A tryptophan sits beside a phenylalanine in one loop of the target, a STAS/SEC14 domain-containing protein from Hymenobacter. Nearby lie an acidic pair, a largely nonpolar helix face and a second aromatic stretch. The binder is an 80-residue minibinder. All structures and outcomes here are computed, and none comes from an assay.

Target sequence: MPTELHDALGRVYLILDYDAENQWVSSTWVGDQSYASVLTGCNAGLLLLQEKACCCLLNDNRQISGFWSEDAVEWIVANWVPRAVQAGLTHMATVVQPGSLAAVYAEAVQLGAVSNLHNRHFFFLASAQEWLREAQKGATE

Starting binder: SDEVPEEELVKLYKKQALEVLAEIEKYSKESAEKLRKRLKKLTTEKQLIKFQIFIARQYSKYEKGKSGSVPPEISEFLAQ

Predicted complex (target, then binder):
């Protein structure tokens, strides 16, 4: 069952789900995010990746709005990514609206992360899904 | 494929950059004006992404530190 995370005002800011058919964790971020929501949501996503022993993550960030948190970018790069890689994450696809702050945010994380993680952003959900499927196909050979 | 024409991306990133600069202007009109002048000269997606990363980070520093002057980091970036 999908897990919904709520902010202090009761609004859903993250939906986490394990897609058993495709064998990836799906995260859908919605609306404004804070430093706290990013930390809580990313850590919840990592726990789900670990629970399912899953190596693939699909972030759908097309519904993110507002301004980003530089502290969150720094934390993702320095803290979360290394822990996720240690836990077995190999591929992370992030879907963003072209020309959005979310696209800038995804690029900043991609450029700042020094790891063995295959980390890419996409403008279309189908493109991200295809990339993850190809990665899984290569891994089973 | 996952393609958007570069000219369209450039237009979108310039629009988004102007919104961030409007927020920076609330803390420093001089910084926002200097950064708008640089923005006008940028013509590629790569340039605009780098610019956007820089100004988003500067906005975050203003939000935390409350400065009305041009920080050294902005002057250094513009000198490149």
């Amino acid at each position: 069952m999908p897990t919904e995370l709520h902010d202090a005002l009761g609004r859903v800011y993250l939906i986490l789900d394990y897609d058993a058919e495709n064998q990836w964790v799906s995260s859908t971020w919605v609306g404004d995010q804070s430093y706290a929501s990013v930390l809580t949501g990313c850590n919840a996503g990592l726990l789900l990746l670990q629970e399912k022993a899953c190596c693939c993550l699909l972030n759908d960030n097309r519904q993110i709005s507002g301004f980003w948190s530089e502290d969150a970018v720094e934390w993702i790069v320095a803290n979360w990514v290394p822990r996720a890689v240690q836990a077995g994450l190999t591929h992370m696809a992030t879907v963003v609206q072209p020309g959005s702050l979310a696209a800038v945010y995804a690029e900043a994380v991609q450029l700042g992360a020094v790891s063995n993680l295959h980390n890419r952003h996409f403008f279309f959900l189908a493109s991200a899904q295809e990339w993850l499927r190809e990665a899984q196909k290569g891994a089973t050979e | 494929s996952d393609e958007v024409p570069e000219e369209e991306l450039v237009k979108l990133y310039k629009k988004q950059a102007l919104e961030v600069l409007a927020e920076i202007e609330k803390y420093s009109k001089e910084s926002a004006e200097k950064l708008r002048k640089r923005l006008k000269k940028l013509t590629t997606e790569k340039q605009l992404i780098k610019f956007q990363i820089f100004i988003a980070r500067q906005y975050s520093k203003y939000e935390k530190g409350k400065s009305g002057s041009v920080p050294p980091e902005i002057s250094e970036f513009l000198a490149q």

The binder meets this site with its N-terminal loop and helices 1 and 3. Below, residues numbered 67 and above are the target's, and lower numbers are the binder's. Each mutant is built on, and compared with, the baseline, meaning the best design so far.

## Mutant 1: E3D+A56L

E3, in the N-terminal loop, grazes target F124, while A56 on helix 3 rests against W68. The modelled interface after E3D+A56L is plausibly far more stable, and both swaps enter the baseline.

D3 stays peripheral. L56 trades W68 for F67, L101, V104 and Y105, and binder S60 gains a hydrogen bond to the E70 backbone. Leucine may fill a hydrophobic hollow, though this pair cannot apportion credit.

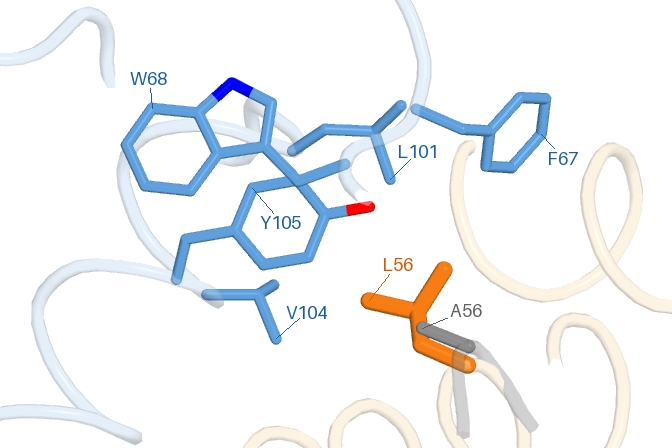
A56L with target F67, W68, L101, V104 and Y105; close-ups show the old side chain gray, the new orange and the target blue. These views use one predicted model apiece and draw its polar contacts as dashes; the description keeps to bonds found in a majority of the models.

## Mutant 2: D2E+I53R

D2 lies along target F122 and F123, hydrogen-bonding to S127 and the F123 and F124 backbone. I53, on helix 3, touches A108. With D2E+I53R, binding is predicted to weaken sharply.

No reliable pose emerges. A long, charged arginine may suit A108 poorly, but either swap could be responsible.

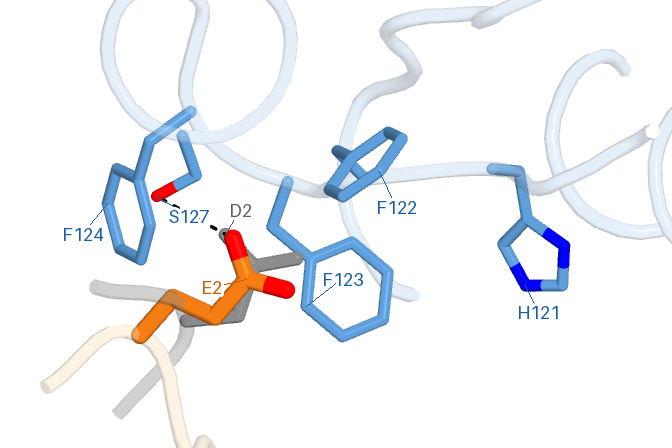
D2E with target H121, F122, F123, F124 and S127.

## Mutant 3: Q52A

Q52 on helix 3 leans on target V104. Against the baseline, Q52A ranks higher for predicted binding and is carried forward.

Alanine keeps the V104 contact. Binder Q16 gains hydrogen bonds to the G99 and S100 backbone, while Y13 leaves A103. The smaller side chain probably lets the helices settle more snugly.

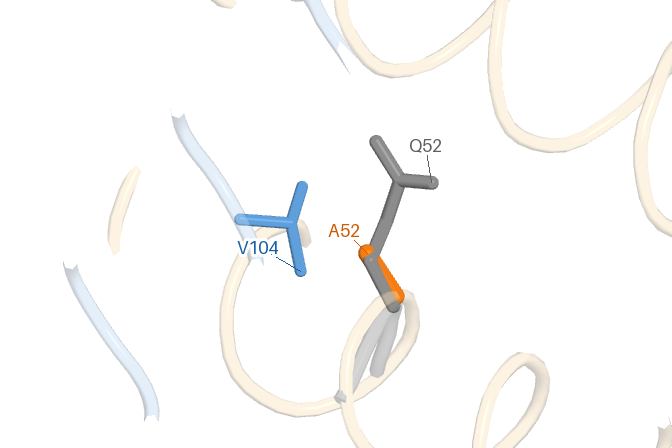
Q52A beside target V104.

## Mutant 4: D2Y+A52Q

D2 holds the F122–F124 stretch and S127, and A52 touches V104. Should D2Y+A52Q be made, recognition of the target is expected to deteriorate.

Y2 lies against F124 and S127 without aspartate's hydrogen bonds. Q52 still meets V104, but Q16 loses its backbone bonds. This reverses the previous gain, so glutamine may explain the decline without tyrosine.

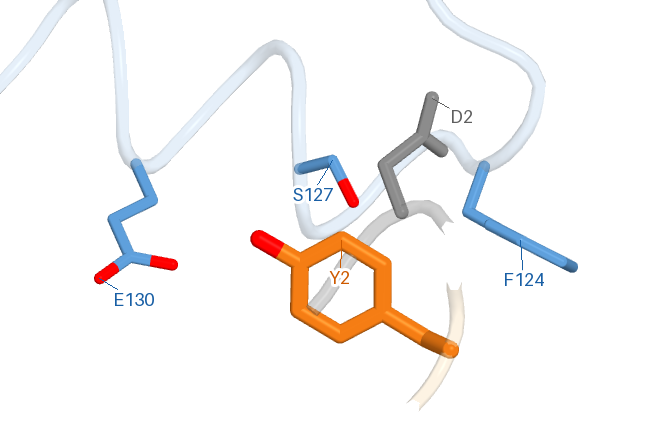
D2Y with target F124, S127 and E130, the old binder laid onto the new pose.

## Mutant 5: D2H+I53K

D2 bonds to target F123 and S127, and I53 now sits against E107 and A108. After D2H+I53K, the computed interface is plausibly much less stable.

H2 has no lasting contact, and K53 only brushes V104 and A108. Q16 loses its backbone bonds and L56 leaves F67. Small gains at S100 and L101 apparently cannot compensate.

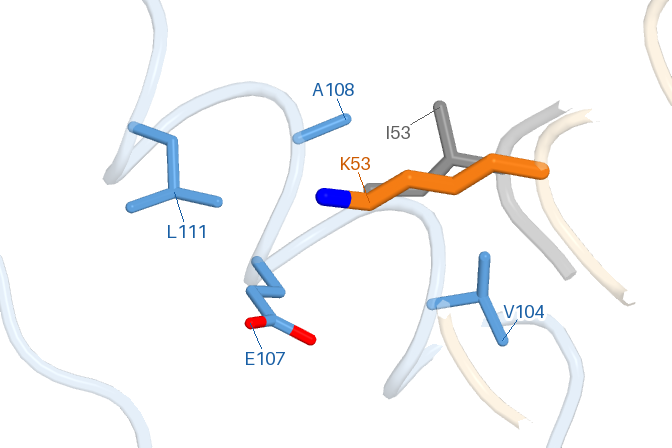
I53K with target V104, E107, A108 and L111.

## Mutant 6: L9W+A52I

L9 on helix 1 nestles against target P98 and F123, while A52 faces V104. If L9W+A52I is introduced, predicted binding weakens greatly.

The complex has no dependable placement. Both swaps add bulk where the chains already meet, so crowding at either position is plausible.

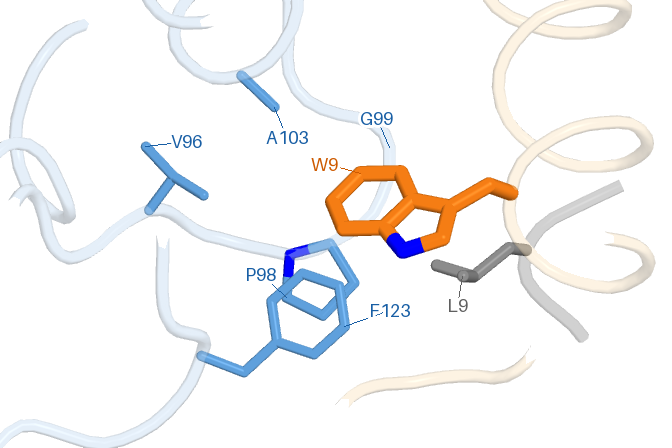
L9W with target V96, P98, G99, A103 and F123.

## Mutant 7: R57K

R57 on helix 3 forms a salt bridge with target E70. R57K ranks about level with the baseline for predicted binding and is not kept.

Lysine stays against E70 without the bridge. That particular pairing seems dispensable, at least while a positive charge remains nearby.

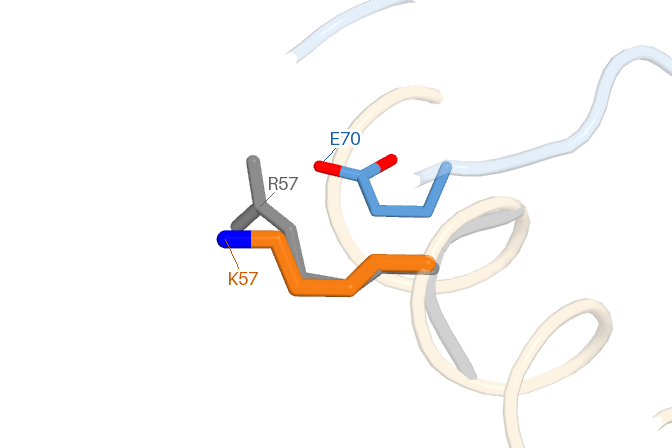
R57K beside target E70.

## Mutant 8: L12T+Y13Q

On helix 1, L12 covers target P98 and G99, and Y13 covers G99 and V104. With L12T+Y13Q, modelled recognition deteriorates severely.

The binding pose becomes uncertain. Smaller, more polar side chains probably leave this patch poorly covered, though their separate effects are unknown.

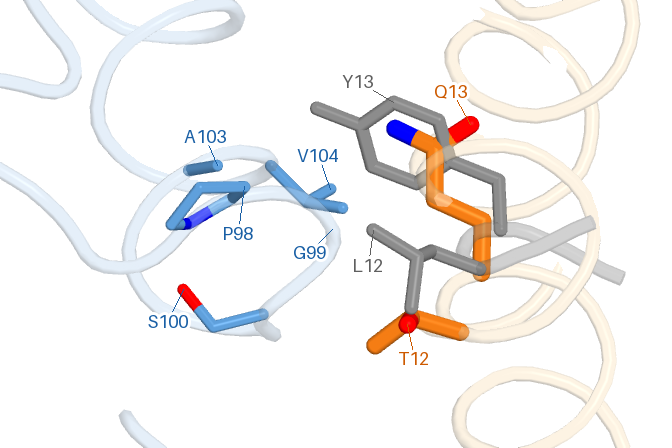
L12T+Y13Q with target P98, G99, S100, A103 and V104.

## Mutant 9: L12E+L56F

L12 rests on target P98 and G99, and L56 sits among F67, L101, V104 and Y105. The predicted interface after L12E+L56F is plausibly far less stable.

No convincing pose is found. Glutamate may bring an unpartnered charge to the proline, or phenylalanine may overfill the space that leucine occupies.

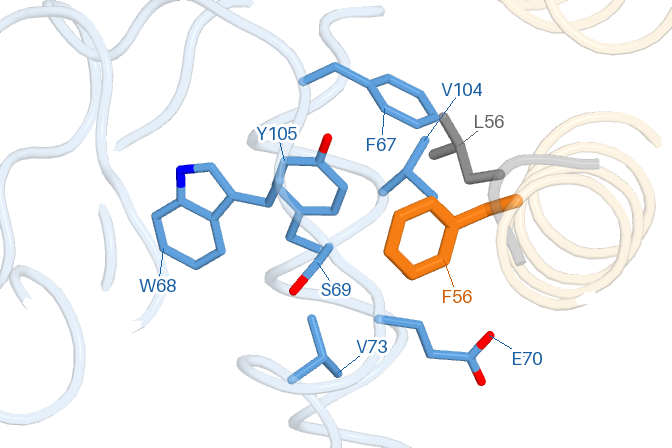
L56F with target F67, W68, E70, V104 and Y105.

## Mutant 10: I53L

I53 presses against E107 and A108 on the target helix. If I53L is introduced, binding is expected to weaken markedly.

Leucine touches V104 and A108, while Q16 and S60 lose their hydrogen bonds to the target backbone. Size and hydrophobicity hardly change, so isoleucine's branching close to the main chain probably matters for seating the binder.

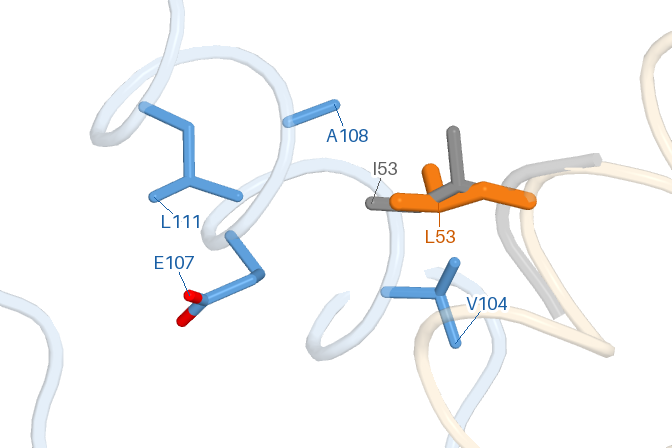
I53L with target V104, E107, A108 and L111.

## Mutant 11: I53S

The same isoleucine, facing E107 and A108, becomes serine. I53S ranks far below the baseline for predicted binding.

Serine only skims V104. The Q16 and S60 backbone bonds disappear again, although Q16 now touches S100 and binder V20 reaches L101. A small polar group likely leaves a gap and lets the binder shift.

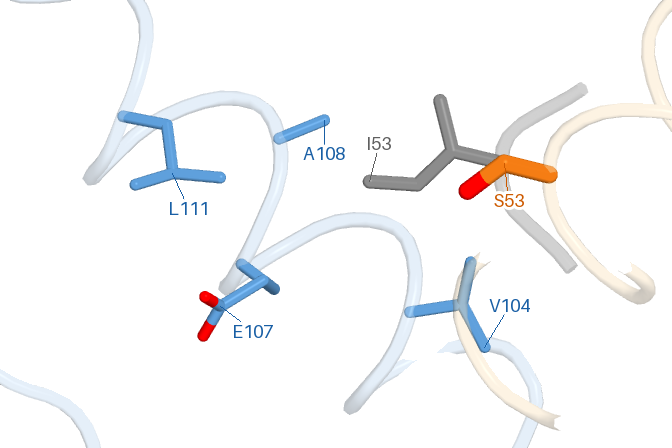
I53S with target V104, E107, A108 and L111.

## Mutant 12: Q16N

Q16 on helix 1 touches target L101 and hydrogen-bonds to the G99 and S100 backbone. Should Q16N be made, predicted recognition deteriorates.

Asparagine keeps the G99 bond but loses S100 and L101, and S60 lets go of the E70 backbone. The shorter polar side chain may cost packing, hydrogen bonding or both.

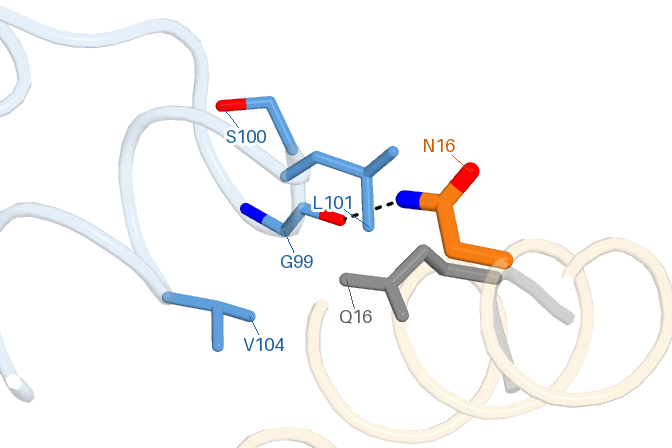
Q16N with target G99, S100, L101 and V104.

## Mutant 13: S1E+Q16H

The terminal S1 brushes target F124 and S127, while Q16 spans G99 to L101. After S1E+Q16H, the modelled interface is plausibly much less stable.

The binder cannot be placed with confidence. A rigid, polar ring may fit badly beside L101, but the new terminal charge could also contribute.

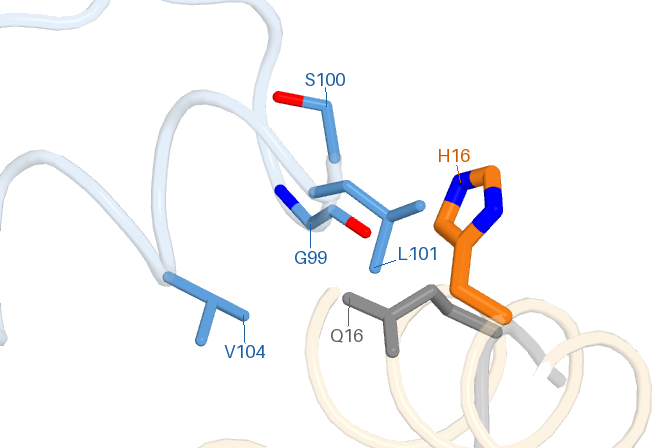
Q16H with target G99, S100, L101 and V104.

## Mutant 14: S1Q+I49N

S1 makes only glancing contact with F124 and S127, and I49 on helix 3 lies against target E107. With S1Q+I49N, binding is predicted to weaken steeply.

No trustworthy pose results. Losing a nonpolar side chain at 49 seems the likelier cause, although the swaps are not separated.

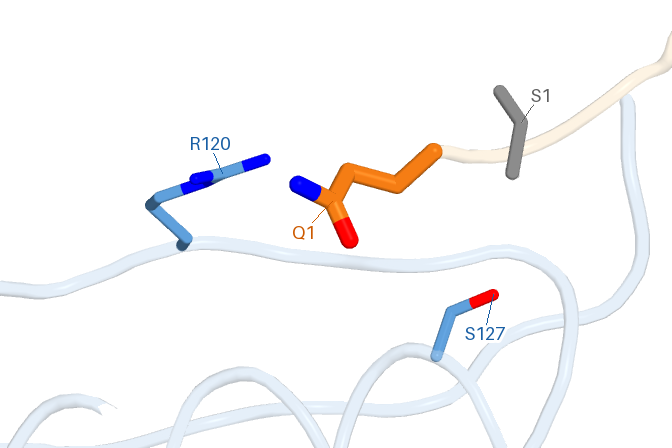
S1Q with target R120 and S127.

## Mutant 15: D2N+I49V

D2 hydrogen-bonds to target F123 and S127 beside the aromatic stretch, and I49 meets E107. D2N+I49V ranks roughly equal for predicted binding, and the baseline stands.

Valine preserves the E107 contact, while N2 has no persistent partner. Unless valine offsets a loss, D2's contacts matter less than they appear to. This shifts suspicion in mutants 2 and 5 toward position 53.

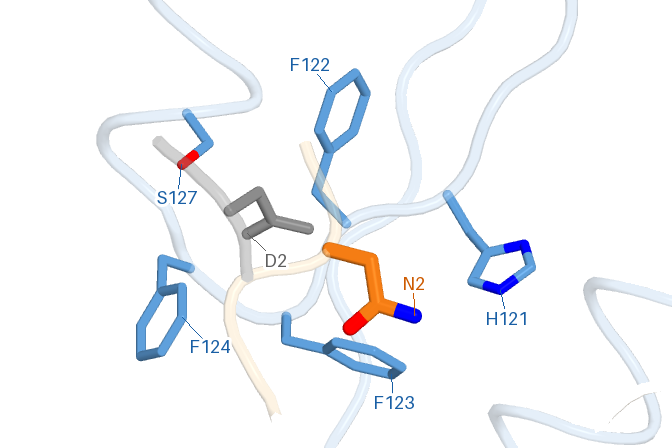
D2N with target H121, F122, F123, F124 and S127.

## Mutant 16: I49Y

I49, against target E107, is now swapped alone. Should I49Y be made, computed recognition deteriorates drastically.

The model settles on no firm pose. Taken with the valine and asparagine mutants, this suggests the position suits a compact, branched nonpolar side chain and lacks room for a ring.

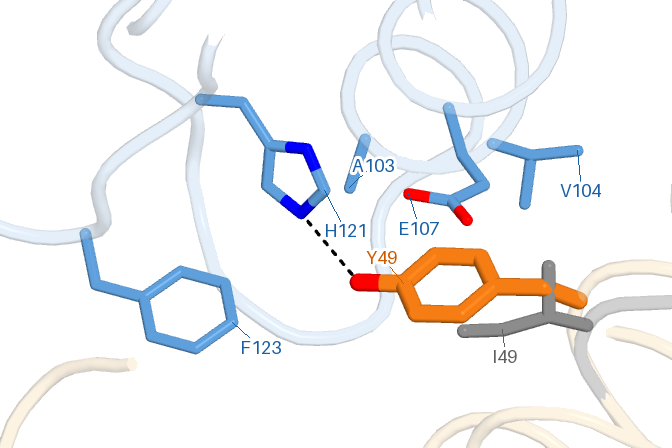
I49Y with target A103, V104, E107, H121 and F123.

## Mutant 17: D3E

D3 grazes target F124, and D3E restores the starting residue. The predicted interface is plausibly as stable as before, so D3 stays.

Glutamate is just as peripheral. Since either acid serves, the large gain in mutant 1 most likely belongs to A56L.

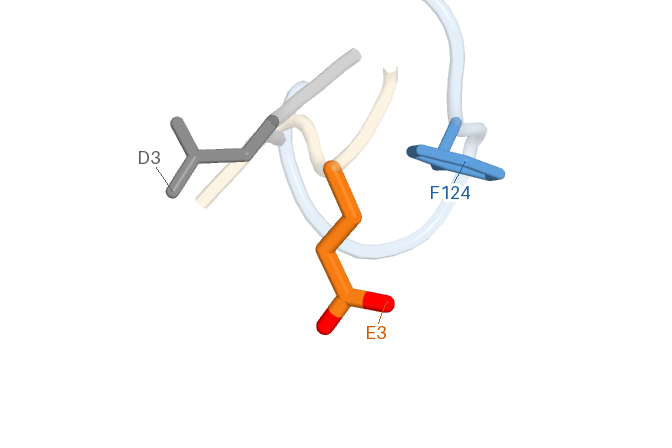
D3E beside target F124.

## Mutant 18: I53H

I53 sits against target E107 and A108. If I53H is introduced, binding is expected to weaken substantially.

Histidine keeps A108 and hydrogen-bonds to E70, but S60 loses its own bond to the E70 backbone. The new polar contact apparently cannot replace isoleucine's fit.

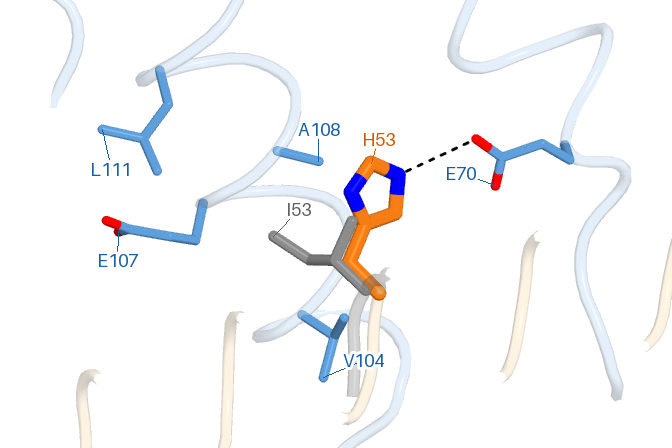
I53H with target E70, V104, E107, A108 and L111.

## Mutant 19: Q16L+K37E

Q16 bonds to the G99 and S100 backbone and touches L101, while K37 on helix 2 has no regular target contact. Q16L+K37E ranks above the baseline for predicted binding, and both swaps are kept.

L16 gives up the hydrogen bonds but stays against L101, and Y13 regains A103. Nonpolar packing may be worth more here than those bonds. E37 remains out of contact, though an indirect effect of its charge cannot be excluded.

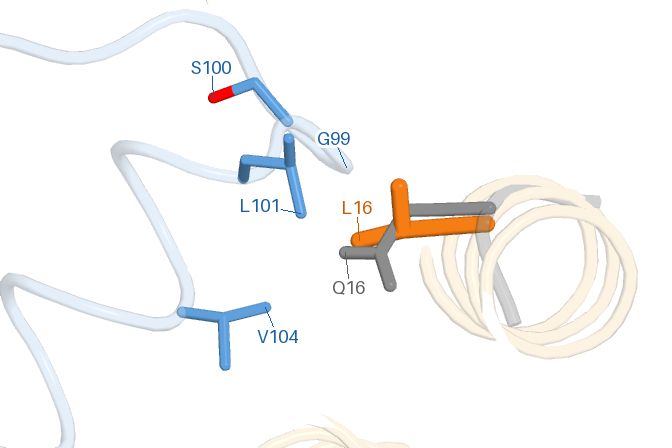
Q16L with target G99, S100, L101 and V104.

## What the target wants

The best design carries E3D+Q16L+K37E+Q52A+A56L. Its predicted binding is far better than the start's, with a confidently modelled interface.

Final binder: SDDVPEEELVKLYKKLALEVLAEIEKYSKESAEKLRERLKKLTTEKQLIKFAIFILRQYSKYEKGKSGSVPPEISEFLAQ

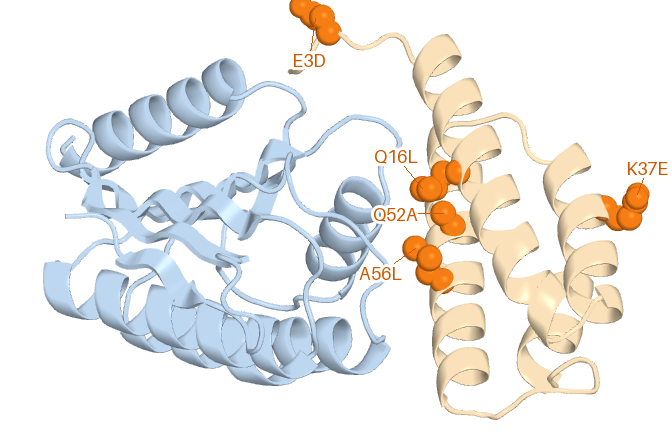
The final complex, with the target pale blue, the binder pale orange and side chains that differ from the start as orange spheres.

The predictions favor closely fitted nonpolar side chains on binder helix 3: leucine at 56 among target F67, L101, V104 and Y105, alanine at 52 against V104, and isoleucine or valine at 49 against E107. Position 53, over V104, E107 and A108, appears to need isoleucine specifically, since even leucine fares far worse.

On helix 1, they favor leucine at 16 against L101, with L9, L12 and Y13 covering the target around P98 and G99. That evidence comes from paired swaps and is less certain.

Polar contacts look more negotiable. The final model retains D2 at F123 and S127, R57 and S60 at E70, and K64 at D71, but losing D2's bonds or R57's salt bridge can leave predicted binding about unchanged. The predictions argue against added bulk at 49 and 52, shortening 16 to asparagine, and putting polar or charged groups into the nonpolar center, even when they offer a new hydrogen bond.